# Mutational analysis of a minibinder against an archaeal polymerase-domain protein

## Starting design

The starting design is a 66-residue minibinder that lays two helices against a mostly helical site on its target, a DNA-directed DNA polymerase family A palm domain-containing protein from a Candidatus Woesearchaeota archaeon.

Target sequence: MRASKKVLDELVSTKDIDRAKQLVSKFEELGKNCTDFVNAYKTLEEYIKRYSVERPETVPLLCVAGKYLTGTNLGKNKIKNGRIIRQKLLYGEIDDLSMIYCWCAAELFGPEWIKKLCRDLVKERCAEESAILICRIHDHTTVGIPRNVMERIKSYVY

Starting binder sequence: MTKVEIAIEILEARRKRLEERLEEYIKSGSPDSKEIIEILREMLDFTDDLIEIMEKAREEQRRERR

The binder's first helix runs from target A127 and E128, past H138 and D139, to V157. Its second helix presents a largely hydrophobic face, including M43, F46 and L50, while binder D49 forms a salt bridge with target K115. All structures and binding outcomes here are predicted, not measured. Each trial mutates the incumbent, the best design so far.

## Trial 1: L18K/F46G

Binder L18, in the first helix, rests on target V157, and F46, in the second, lies among target P111, I114, K115, H138 and T141. With lysine and glycine in their places, the modelled interaction gets much weaker. No reliable pose emerges. Removing the ring probably empties a hydrophobic pocket, although the new charge may also contribute.

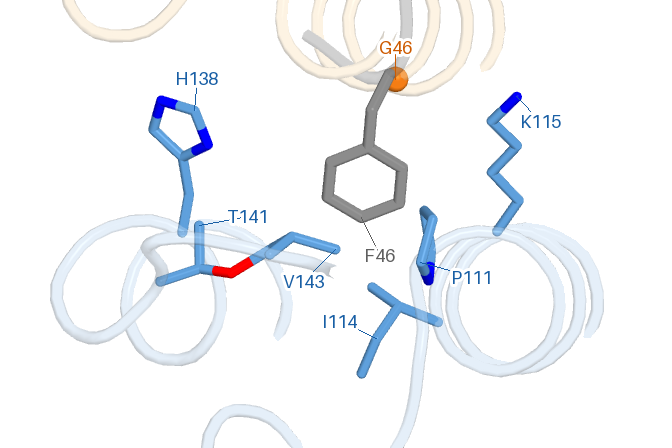
F46G beside target P111, I114, K115 and H138, with the old side chain in gray, the new in orange and target residues in blue. Dashes in these pictures mark polar contacts in a single prediction; the text counts only contacts that most of the models share.

## Trial 2: A7T/I36P/I39L

Binder A7 sits against target A131. In the second helix, I36 grazes target V149, R152 and I153, and I39 meets target I145. The triple mutant is a far poorer predicted binder and cannot be placed with confidence. Proline may disrupt the helix and threonine may crowd position 7, but neither effect is isolated.

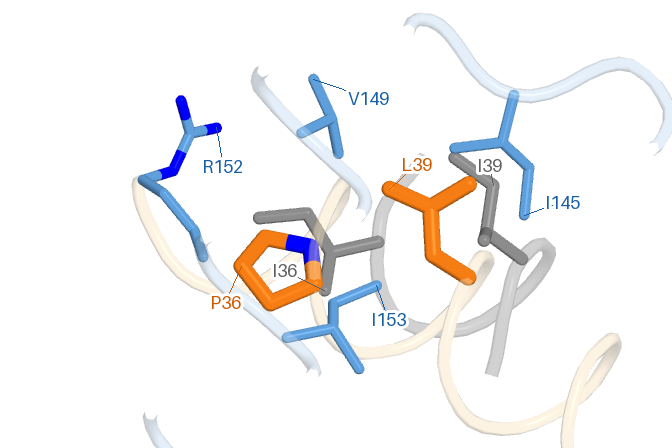
I39L and I36P with target I145, V149, R152 and I153.

## Trial 3: R14Y/M43F

Aromatic rings replace binder R14, which hydrogen-bonds to target H138 and pairs with D139, and binder M43, which touches target I145 and M150. The calculation strongly disfavors the pair, leaving the starting design as the incumbent. The binding geometry is uncertain, so loss of the salt bridge is only a plausible cause.

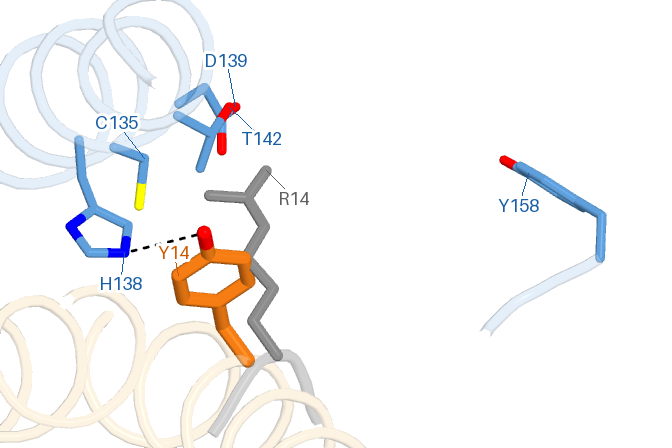
R14Y with target C135, H138, D139 and Y158.

## Trial 4: L18F/S33A/M43Y

Binder L18 contacts target V157, S33 has no stable partner, and M43 lies against target I145 and M150. The modelled interface improves, and all three mutations are carried forward. F18 reaches target M150, I153 and K154, while Y43 contacts target H138, V143 and M150 and hydrogen-bonds to the histidine. The larger rings probably fill the interface better, though their shares cannot be separated.

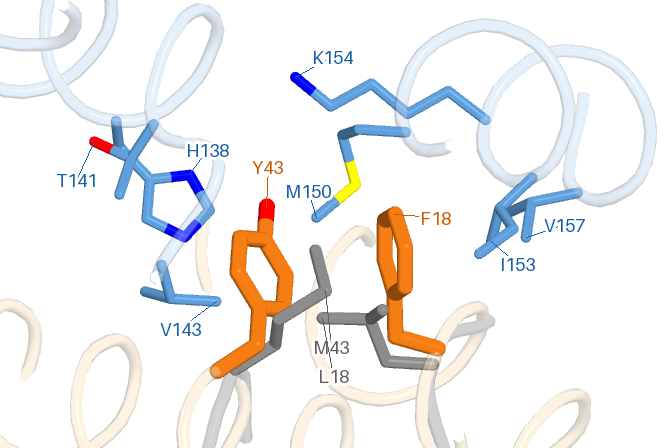
M43Y and L18F with target H138, V143, M150, I153 and K154.

## Trial 5: K3N/I10Y

In the binder's first helix, K3 leans on target E128 and I10 on target C135. The double mutant is a better predicted binder and becomes the incumbent. N3 forms backbone-mediated hydrogen bonds with E128, and Y10 keeps the C135 contact while hydrogen-bonding to target D139. These polar gains may outweigh losses elsewhere, including the contact of binder A57 with target V122.

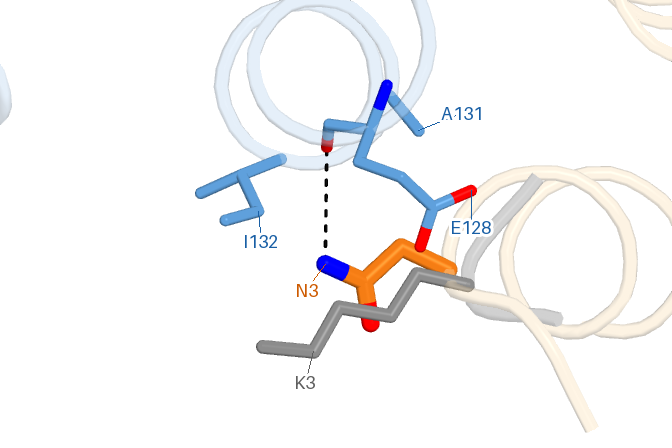
K3N with target E128, A131 and I132.

## Trial 6: I39V/F46R

Binder I39, beside target I145, is shortened, and arginine replaces F46 in the pocket around target P111, I114 and K115. This combination is computed to be highly unfavorable. No dependable pose results. Arginine is the likelier cause, since it would put a positive charge in a largely nonpolar site next to a lysine.

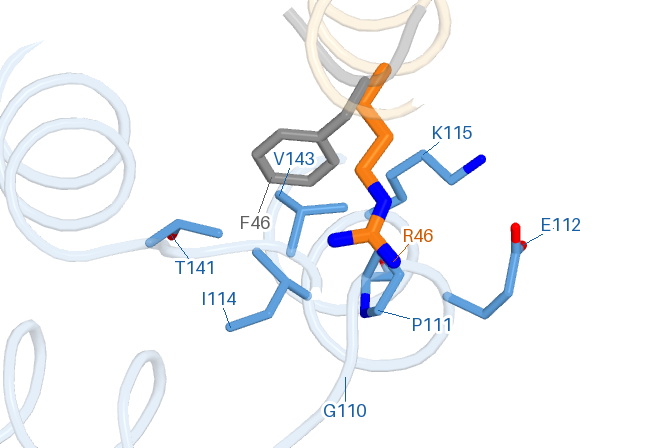
F46R, laid onto the earlier design's pose, with target P111, I114, K115 and V143.

## Trial 7: V4I

Binder V4 touches target A127 and makes a backbone hydrogen bond to target E128. Lengthening it by one carbon makes the modelled interaction much weaker. I4 still meets A127, but both it and binder N3 lose their hydrogen bonds to E128. The extra bulk appears to displace the start of the helix.

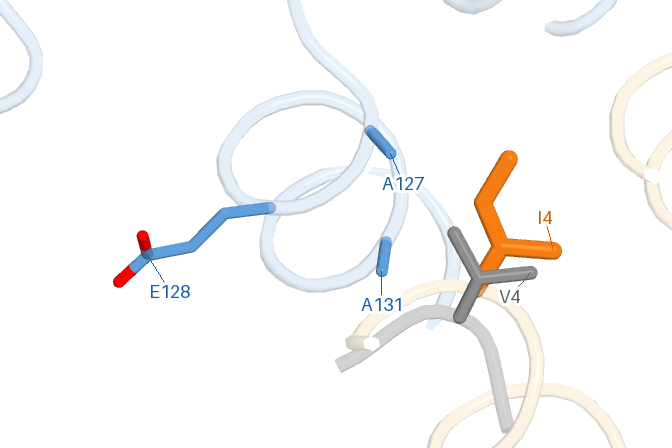
V4I with target A127, E128 and A131.

## Trial 8: R14K

Binder R14 hydrogen-bonds to target H138 and forms a salt bridge with D139, with the positively charged target K154 nearby. Lysine is favored by the calculation and joins the incumbent. It preserves both interactions and no longer lies close to K154, which suggests that reduced repulsion explains the gain.

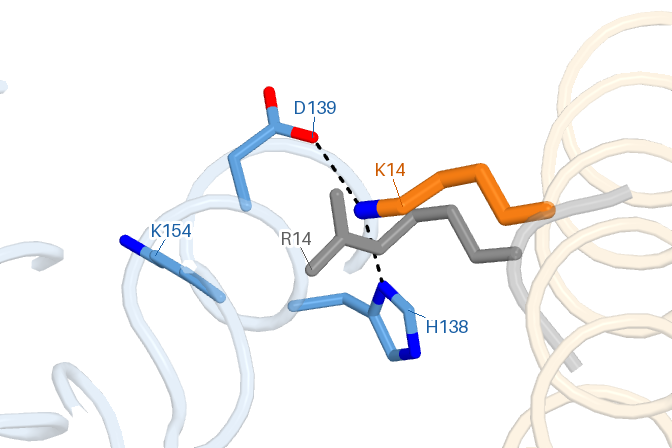
R14K with target H138, D139 and K154.

## Trial 9: I39V

Binder I39, which contacts target I145, now changes to valine alone. Predicted binding is essentially unchanged, and the incumbent keeps isoleucine. Valine maintains the contact, so the extra carbon seems dispensable. This also points to F46R as the damaging mutation in trial 6.

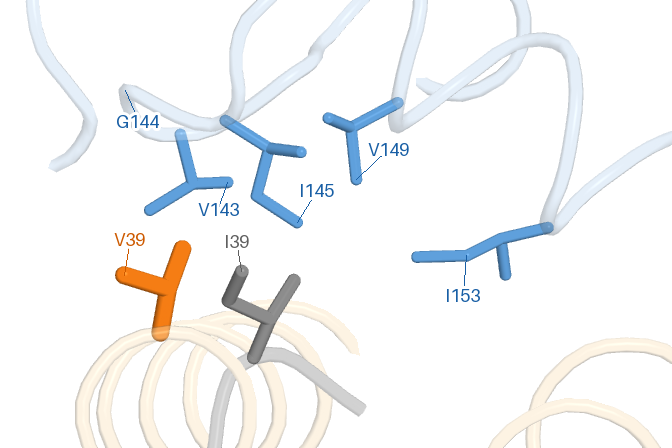
I39V with target V143, I145, V149 and I153.

## Trial 10: S28Y

Binder S28, in the first helix, makes no persistent contact with the target. With tyrosine there, the modelled interface neither improves nor deteriorates appreciably, and the mutation is not retained. The ring finds no lasting partner either, consistent with a position outside the binding face.

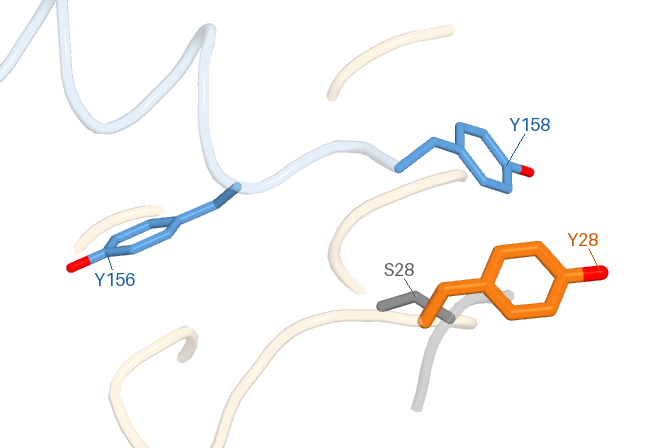
S28Y with target Y156 and Y158.

## Trial 11: N3F/T47H

Rings replace two small polar binder residues: N3, hydrogen-bonded to target E128, and T47, hydrogen-bonded to target H138. The modelled interface deteriorates sharply. H47 keeps its bond, and F3 spreads over target E128, A131 and I132. However, the hydrogen bonds from binder positions 3 and 4 vanish, and binder A7 leaves A131. The added nonpolar contact may not compensate for this loosening, though H47 could share the blame.

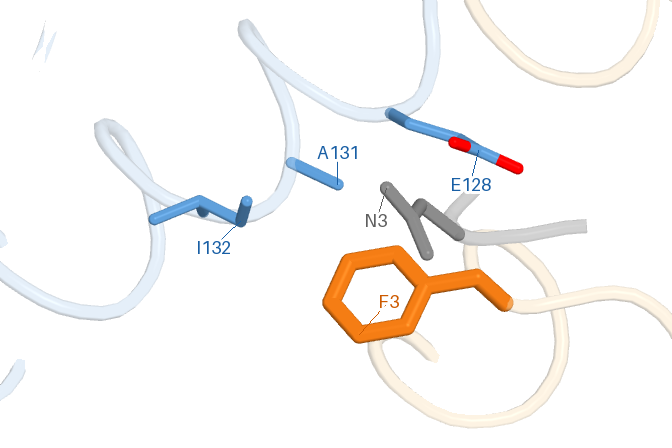
N3F with target E128, A131 and I132.

## Trial 12: N3E/Y25Q/E35Y

Of these binder residues, only N3 consistently engages the target, at E128. The variant is strongly disfavored by the calculation. E3 puts a negative charge beside E128, and the hydrogen bonds there are lost, as is the contact of binder A7 with target A131. Q25 stays free and Y35 merely brushes target P146, making repulsion at position 3 the likeliest explanation.

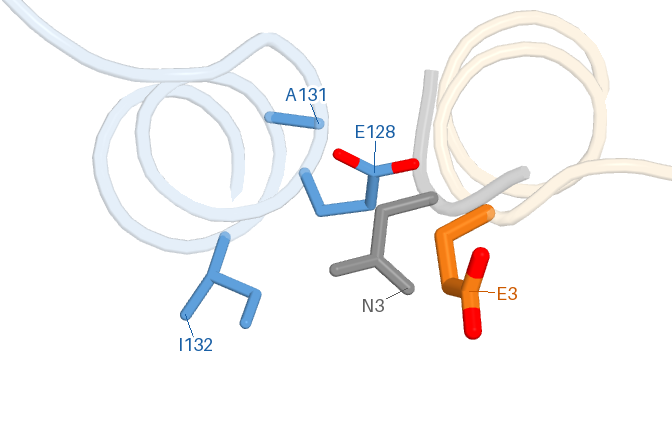
N3E with target E128, A131 and I132.

## Trial 13: A7I

The methyl group of binder A7 faces target A131. Isoleucine here gives a far poorer predicted binder. It extends to target I132 and C135, yet binder N3 and V4 lose their hydrogen bonds to target E128. As with V4I, a larger side chain seems to wedge this end of the helix out of position.

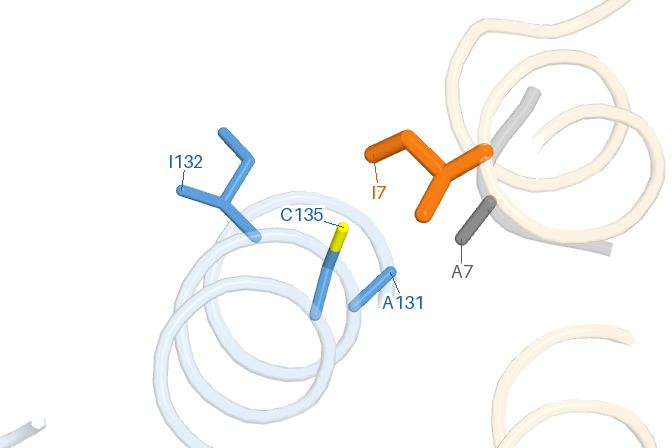
A7I with target A131, I132 and C135.

## Trial 14: E35M/F46Y/T47N

In the binder's second helix, E35 has no regular partner, F46 fills its pocket, and T47 hydrogen-bonds to target H138. Together, the mutations are computed to be very unfavorable. M35 remains unengaged, N47 keeps the bond, and Y46 holds the pocket contacts except target T141. Binder L50 also loses target I134. Burying a hydroxyl may be costly, but these modest shifts do not explain so large a decline.

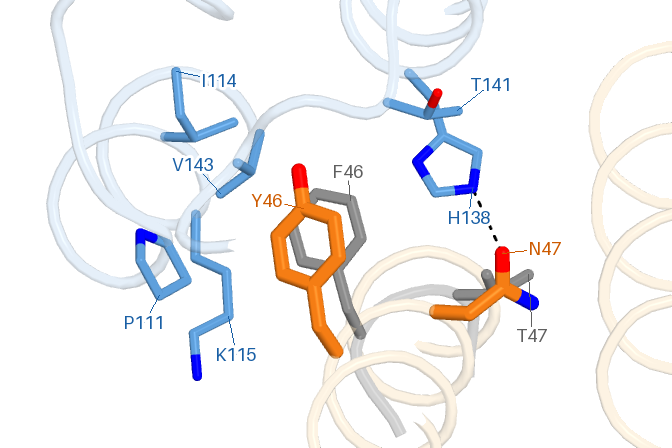
F46Y and T47N with target P111, I114, H138 and T141.

## Trial 15: Y25F/F46M

Binder Y25, which lacks a stable target contact, loses its hydroxyl, and the pocket residue F46 becomes methionine. The modelled interaction gets weaker. F25 picks up target I153 and Y156, but M46 no longer reaches target H138 or V143, and binder K14 loses its hydrogen bond to H138. A flexible chain probably fills the pocket less completely than a flat ring.

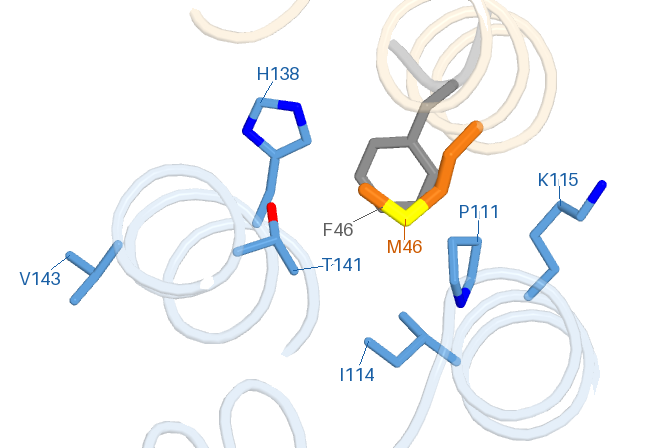
F46M with target P111, I114, H138 and V143.

## Trial 16: Y43F/L50M

In the incumbent, Y43 lies against target H138 and V143, and L50 against target C118, I134 and H138. The double mutant is a much poorer predicted binder. F43 loses V143, M50 loses I134, and hydrogen bonding to the distant target E128 is reduced. Altered central packing may shift the whole binder, with either mutation potentially responsible.

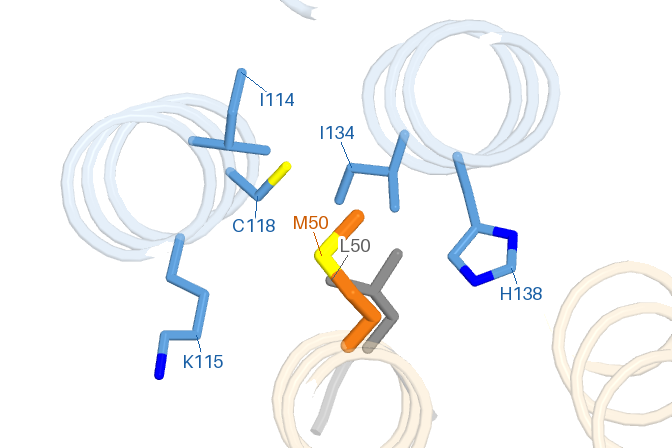
L50M with target C118, I134 and H138.

## Trial 17: R21N/F46W

Binder R21, which touches target V157, becomes asparagine, while tryptophan replaces F46 in the pocket. The calculation disfavors the pair, and the incumbent stands. N21 contacts target I153 instead. W46 retains the pocket contacts and adds a hydrogen bond to the backbone of target P111, but binder L50 loses target I134. The larger ring may disturb neighboring packing, although R21N could also account for the decline.

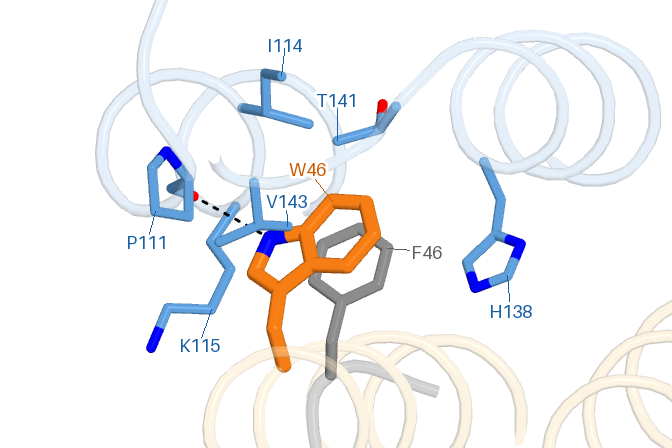
F46W with target P111, I114, K115 and H138.

## Final design

The best design carries K3N/I10Y/R14K/L18F/S33A/M43Y, from trials 4, 5 and 8. It is a far better predicted binder than the starting design, and its interface is modelled with confidence.

Final binder sequence: MTNVEIAIEYLEAKRKRFEERLEEYIKSGSPDAKEIIEILREYLDFTDDLIEIMEKAREEQRRERR

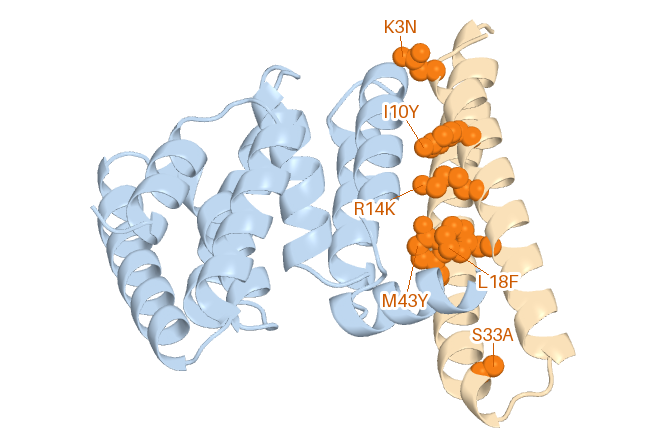
The final complex, with the target in pale blue, the binder in pale orange and side chains that differ from the start as orange spheres.

## What the target wants from a binder

The predictions favor a closely fitted, largely hydrophobic core around target H138. Binder F46 occupies the pocket lined by target P111, I114, T141 and V143, flanked by binder Y43 and L50 and a hydrogen bond from T47. Every variant replacing F46 is disfavored, although each also carries other mutations. Binder L11, L40, I53 and M54 extend the nonpolar face, and position 39 accepts isoleucine or valine. Binder F18 and A33 are not among the final interface contacts, so their value is uncertain.

Around this core, the calculation favors complementary polar groups. Binder Y10 and K14 engage target D139, with lysine keeping clear of target K154, and binder D49 pairs with target K115.

At the start of the binder's first helix, the predictions favor compact residues: asparagine at 3, valine at 4 and alanine at 7, which together permit backbone hydrogen bonding with target E128. They argue against an acidic residue beside E128 and against extra bulk at these positions, even when the larger side chain touches more of the target.